# Design review: a helical minibinder for a ricin B lectin domain-containing protein

The binder covered a patch of strands and adjoining loops on a ricin B lectin domain-containing protein from an unclassified Faecalibacterium. The strands offered aromatic and aliphatic side chains, while the loops presented charged residues and exposed backbone.

Target sequence: MFTHYSLDTLLGHSLTAIGRAADLVWWIFDVDGAEYSLHTQCTFRVLHDGEAVLSRSDIYCIRDDKPLGRDNSWFDYDVAELAPLLPAKVVSIECSEMNDLTICTENGLLIEIWAAESPEHEQWRFFRHIPKSDDPHLVAYGNYLDCE

Starting design, 71 residues: MLKEKIKKLKEKVKEDFDPEDYDEAAQEIVEDYQGDDLFDDFEESIEDLPKSQRYILLVVFQVAKRIVENR

Modelled complex:
């Protein structure tokens, strides 16, 4: 019985949006009209055709003299530069034994997410966006993967 | 008033709540934020919501806490 979501659900469907709230990064996918979300709080890198185009550290590279806000980091600039490549069809997604994620899109994006934070901290979470749901989320820690 | 903002957020999340709204909602909380104990009361105040809605509001409060800590 399938009471939890599998990452394979994303195969053949599109990454439609990337953004952040503070230093939480969200990745939105459309699966036949249903919205799925990947929320990451760990190290990541995005390559396009082999060149680095976005990384977690860009969040902390502030473009003005203010504390980190909604749109004042290099992450925000780089995401805006990536927007024309979205939607991007997912052609592969793999989760390693260490809960590292690798997502490839048809148009040449390679998304690498490393569960590199302290093992007891939530690294990433994958779930279907359903406003009134008790469905479990797939939640990754550094040393185990849980269906919460 | 933060209590009223939490009540409004609980109603908004029942209809739908996009990730793009997290920062705006968090900023409104930060404007009324007076310290540490509110987050504990907040978790109890949303226990009646489905898991999906509780998580979204916890994210908003996590974001608000980050904003305050970075000032």

Binder helix 2 lay across target A21 and W26, and helix 4 ran from the target's P131–D134 loop past H39 to D23. All structures and changes in binding described here were computed, and none was checked by measurement. Each mutant was made from the incumbent, the best design at that point, and compared with it.

## Contacts with the target backbone

The first mutant was D23→A + S52→R. Binder D23, in helix 2, had rested against target A21 and R70 and hydrogen-bonded to the A22 backbone, while binder S52, in helix 4, had bonded to the backbone of target I130, P131 and S133. The pair was predicted to destabilize the complex severely, and no reliable binding arrangement emerged. Alanine cannot make a side-chain hydrogen bond and arginine may have crowded the loop, but their effects could not be separated.

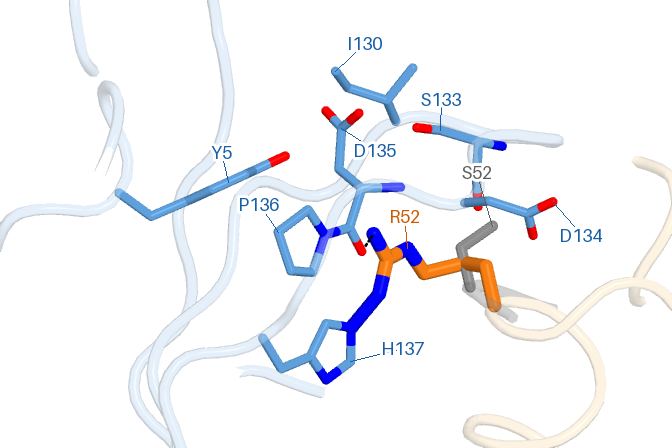
Binder S52→R near target I130, S133 and D134, with the old side chain in gray, the new one in orange and target residues in blue. Only one of the repeated predictions is pictured each time, with dashes for its possible hydrogen bonds; a bond that most other predictions lack is treated as absent in the text.

D23→Q + V63→S replaced the same aspartate along with a helix 4 valine that had touched target A21. This mutant was predicted to stabilize the complex and became the incumbent. Binder Q23 kept the contacts with target A21 and A22, though not R70, and binder S63 stayed against A21 while adding a hydrogen bond to its backbone. Neutral polar groups probably suited this exposed backbone, although neither substitution could be credited alone.

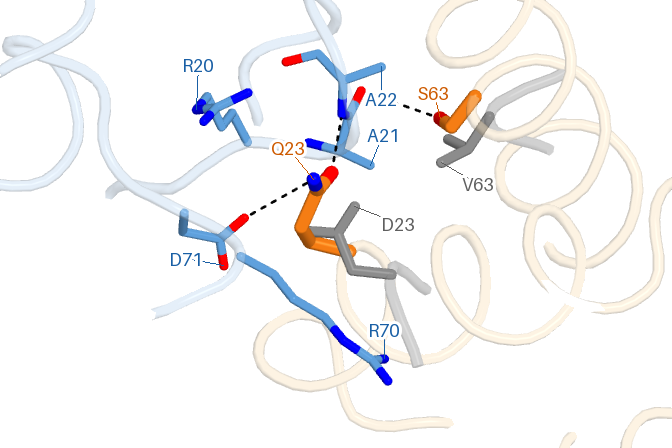
Binder D23→Q + V63→S beside target R20, A21, A22 and R70.

## Helix 2 over target W26 and A21

P19→Y exchanged a proline that had lain against target W26 and I28, its backbone hydrogen-bonded to W26. A large destabilization was predicted. The tyrosine found no lasting contact, the binder shifted, and binder E20 came away from target W26. The long phenolic side chain may not have fitted there.

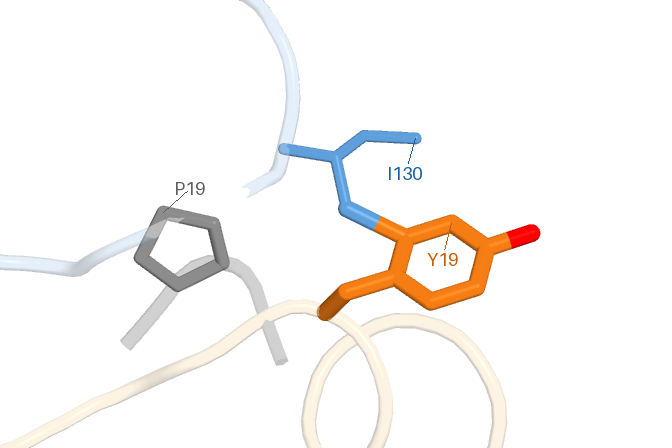
Binder P19→Y with target I130, the old binder superimposed on the new pose.

Q23→L removed the glutamine that had touched target A21 and bonded to the A22 backbone. It was predicted to destabilize the complex greatly, leaving the binder without a dependable placement. Leucine is of similar size but has no amide, which suggested that this position needed a polar tip.

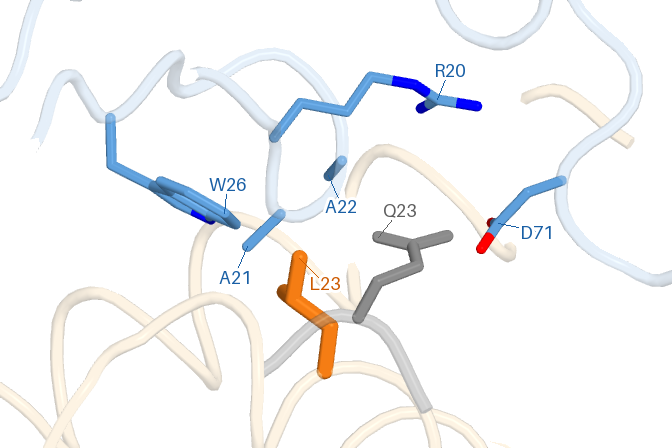
Binder Q23→L, overlaid on the earlier design's pose, near target R20, A21, A22 and W26.

Q23→N kept the amide that had faced target A21 and A22 but shortened its reach by a methylene. The prediction was a strongly destabilized complex. Asparagine nevertheless retained those contacts and added a hydrogen bond to target D71, so the local contacts did not explain the result. Glutamine's extra length may have allowed a less strained geometry.

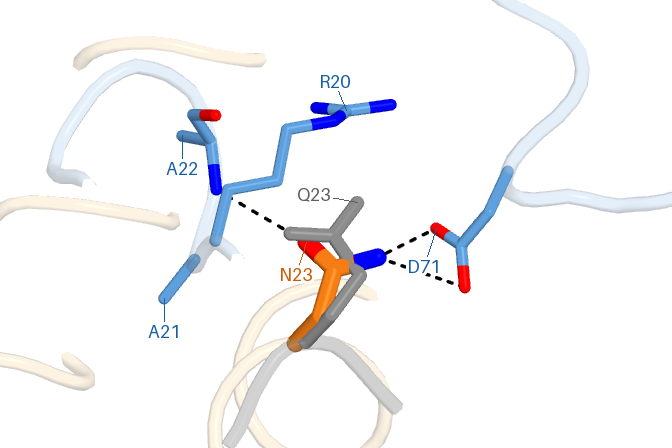
Binder Q23→N alongside target R20, A21, A22 and D71.

P19→H placed an imidazole where proline had met target W26 and I28. The substitution was predicted to stabilize the complex and was carried forward. Histidine preserved that packing and the backbone hydrogen bond to W26, and binder Y22 regained a contact with target H39 that the starting design had made. A compact polar ring plausibly fitted where tyrosine had not.

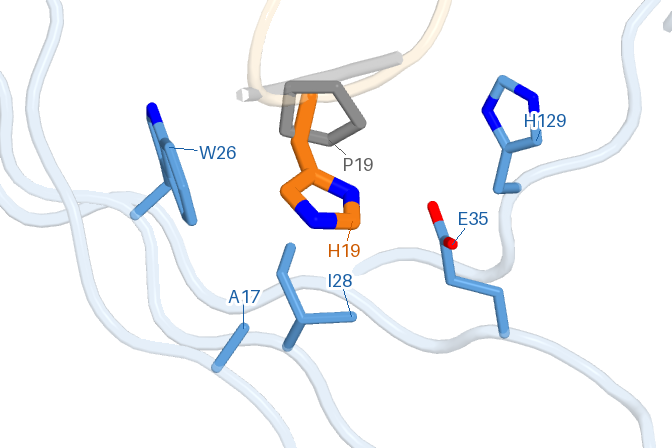
Binder P19→H among target W26, I28, E35 and H129.

## The rim and beyond

E43→K reversed a charge in helix 3, where the glutamate had made no persistent contact with the target. With stabilization of the complex predicted, this mutant took over as incumbent. Lysine did not engage the target either, although binder I67 now reached target Y60. The cause was presumably indirect, perhaps overall charge or a small adjustment of the helices.

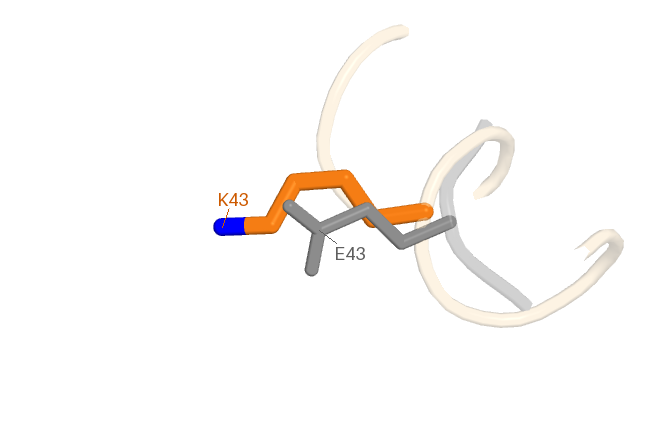
Binder E43→K, with the old binder superimposed on the new pose and no target residue near enough to draw.

In D16→S + Q27→M, the loop aspartate had hydrogen-bonded to target H129 and touched P131, and the helix 2 glutamine had leaned on target R70. Together the substitutions were predicted to destabilize the complex. Serine held no steady contact, whereas methionine kept target R70 and added G69. Loss of the H129 bond was the likelier cause, though this mutant alone could not establish that.

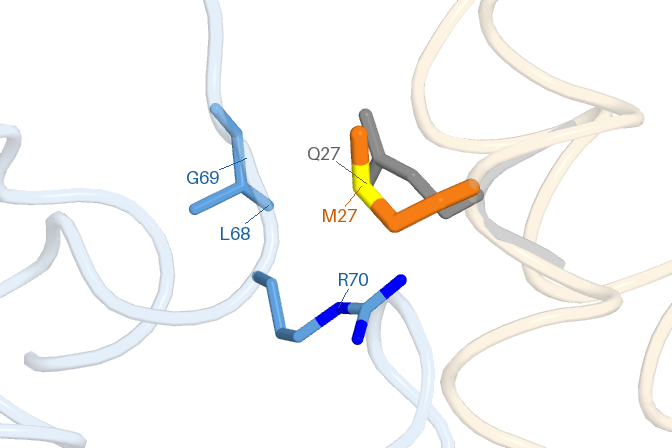
Binder Q27→M, from the double mutant, beside target L68, G69 and R70.

E24→I changed a helix 2 glutamate that had only grazed target R70. Predicted stability was essentially unchanged, and the incumbent stayed. Isoleucine made no sustained contact, suggesting a position that contributed little to the interface.

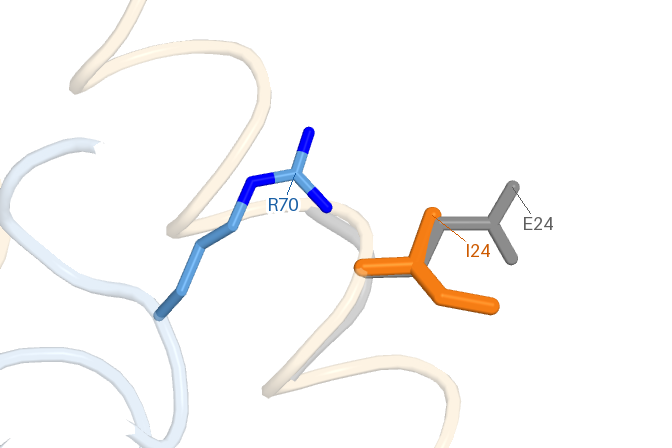
Binder E24→I near target R70.

## Around target H39 and D23

H19→P restored the original proline. In the incumbent, the histidine lay against target W26 and I28 and by now also hydrogen-bonded to target H39. The reversion was predicted to destabilize the complex sharply. Proline still met W26 and I28, but the H39 bond was gone, the binder moved, and its Y22 lost target L24, W26 and H39. Histidine therefore seemed to help seat that tyrosine.

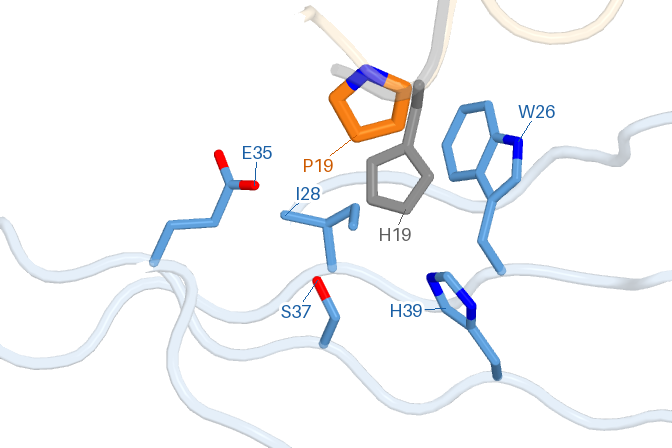
Binder H19→P with target W26, I28 and H39.

E20→P altered a helix 2 residue that had no regular target partner in the incumbent. The complex was predicted to be far less stable. Proline also stayed clear of the target, but binder H19 lost its bond to target H39, binder Y22 left target L24, and binder Q27 left target R70. Proline restricts the backbone and lacks an amide hydrogen, so it may have distorted the helix.

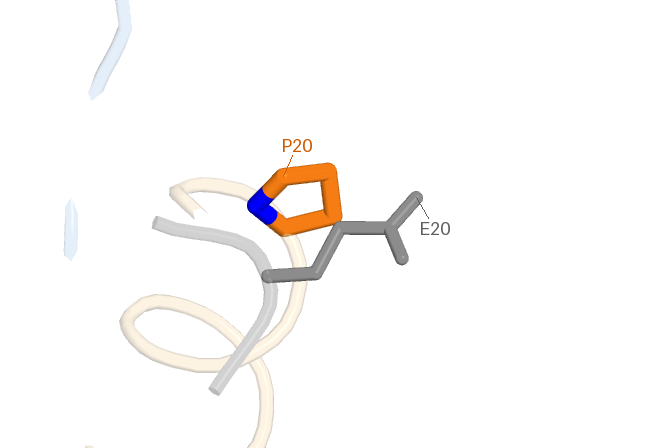
Binder E20→P, with no target residue close enough to show.

R66→K kept the positive charge of a helix 4 arginine that had lain against target D23 in a salt bridge and hydrogen-bonded to Q41, close to the target's own R56. It was predicted to destabilize the complex substantially. Lysine retained the salt bridge and the proximity to R56, but lost the D23 packing and the Q41 bond. Charge alone appeared insufficient, probably because the broad guanidinium group could span neighboring partners.

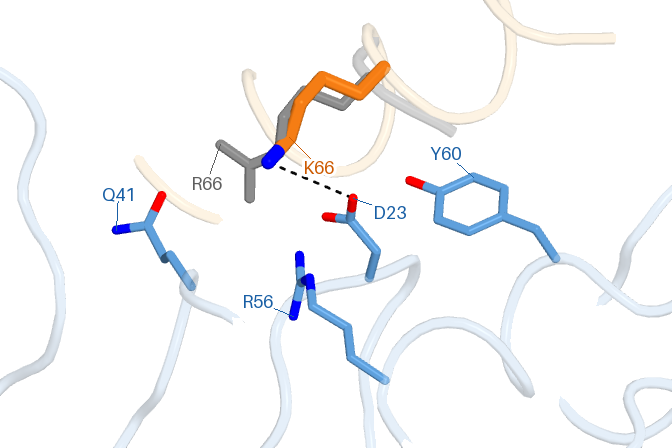
Binder R66→K amid target D23, Q41, R56 and Y60.

H19→Y + E24→I replaced the histidine contacting target W26, I28 and H39 and the glutamate brushing target R70. Severe destabilization was predicted, with no trustworthy binding geometry. Since E24→I alone had been neutral, the tyrosine was probably responsible, in agreement with P19→Y.

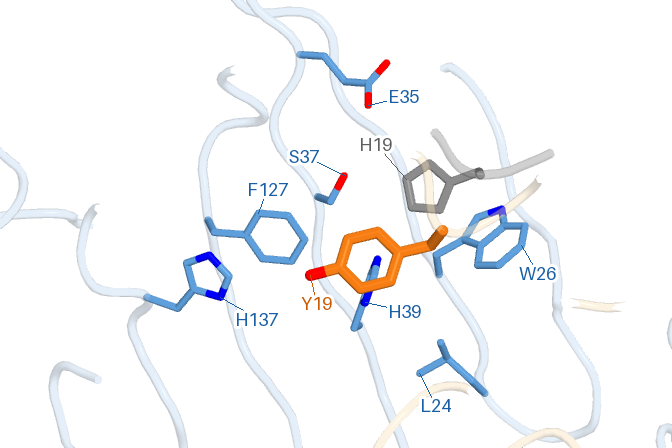
Binder H19→Y, overlaid on the earlier design's pose, near target W26, E35, S37 and H39.

Y22→R took away the helix 2 ring nestled among target L24, W26 and H39. This was predicted to destabilize the complex heavily. Arginine kept only W26, and binder H19 no longer bonded to target H39. A flexible charged chain was likely a poor match for this largely nonpolar patch.

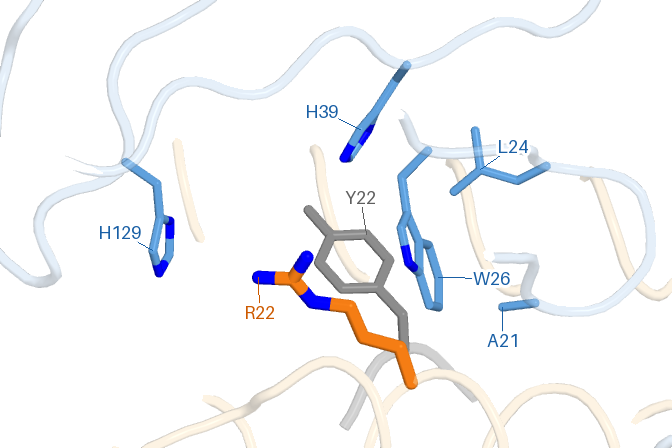
Binder Y22→R facing target L24, W26 and H39.

A26→G + R66→L removed both a helix 2 methyl group resting on target A21 and the arginine engaging target D23 and Q41. The predicted destabilization was large. Glycine lost contact and leucine only skimmed target D23. Losing the salt bridge, losing the A21 packing or loosening the helix could each have contributed.

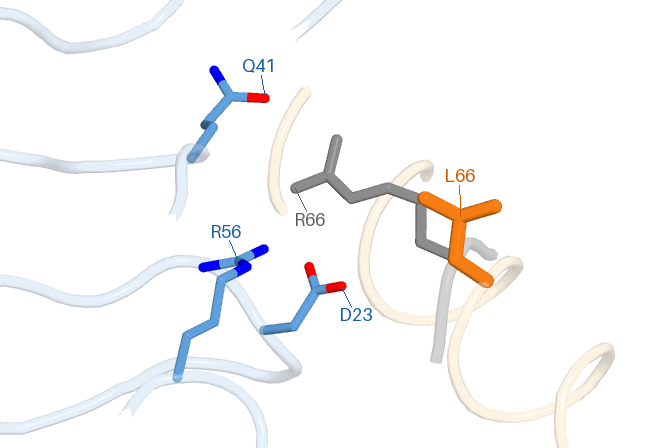
Binder R66→L next to target D23, Q41 and R56.

## Beside target R70 and R125

Q27→M, now on its own, replaced the glutamine lying against target R70. It was predicted neither to stabilize nor to destabilize the complex appreciably, and was not kept. Methionine again touched target G69 and R70. Its neutrality pointed to D16→S as the damaging part of the earlier pair.

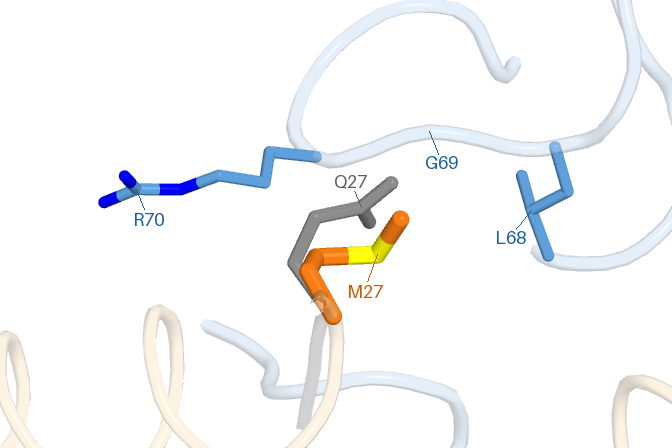
Binder Q27→M as a single substitution, with target L68, G69 and R70.

Y55→A truncated a helix 4 tyrosine that had hydrogen-bonded to target H39 and pressed against R125. The mutant was predicted to destabilize the complex. Alanine lost the bond and scarcely reached R125, so both the hydroxyl and the ring had probably been useful.

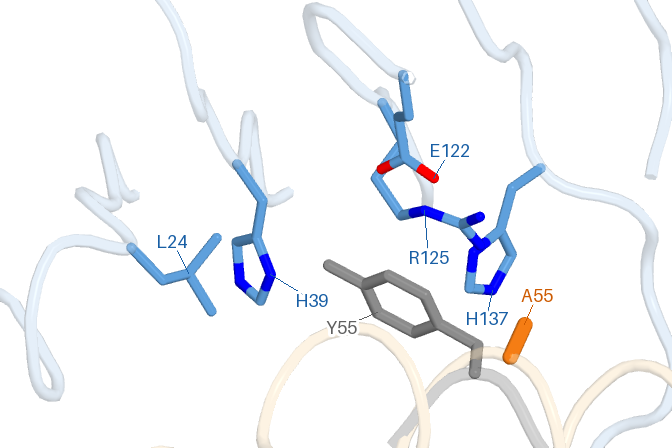
Binder Y55→A near target H39, R125 and H137.

## The whole interface

The best design carried P19→H + D23→Q + E43→K + V63→S and was predicted to form a far more stable complex than the starting design, with a confidently modelled interface.

Final sequence: MLKEKIKKLKEKVKEDFDHEDYQEAAQEIVEDYQGDDLFDDFKESIEDLPKSQRYILLVVFQSAKRIVENR

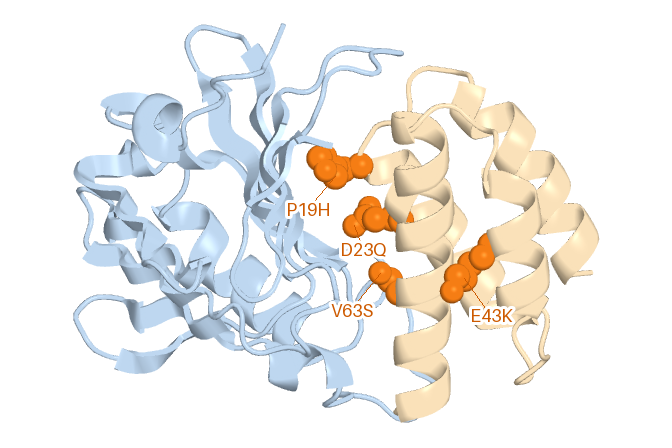
The final complex, with the target in pale blue, the binder in pale orange and side chains that differ from the start as orange spheres.

On binder helix 2, the predictions favored a compact polar ring at position 19 and an aromatic at 22, with histidine and tyrosine together covering target L24, W26, I28 and H39. Position 23 did best with the length and amide of glutamine, which in the final model touched target A21 and W26 and bonded to R70 and the R20 backbone. In the preceding loop, binder D16 appeared worth keeping for its bond to target H129.

On helix 4, the predictions favored tyrosine at 55 for target H39 and R125, and arginine at 66 for target D23 and Q41. Small serines were retained at 52, beside target S133 and D134, and at 63, finally against target L24, though neither position was varied alone. Away from the interface, lysine was preferred to glutamate at 43, while rim positions 24 and 27 accepted the hydrophobic residues tried without gain. The predictions argued against tyrosine or proline at binder position 19, proline at 20, arginine at 22, a shorter or nonpolar side chain at 23, truncation at 55, and even lysine at 66.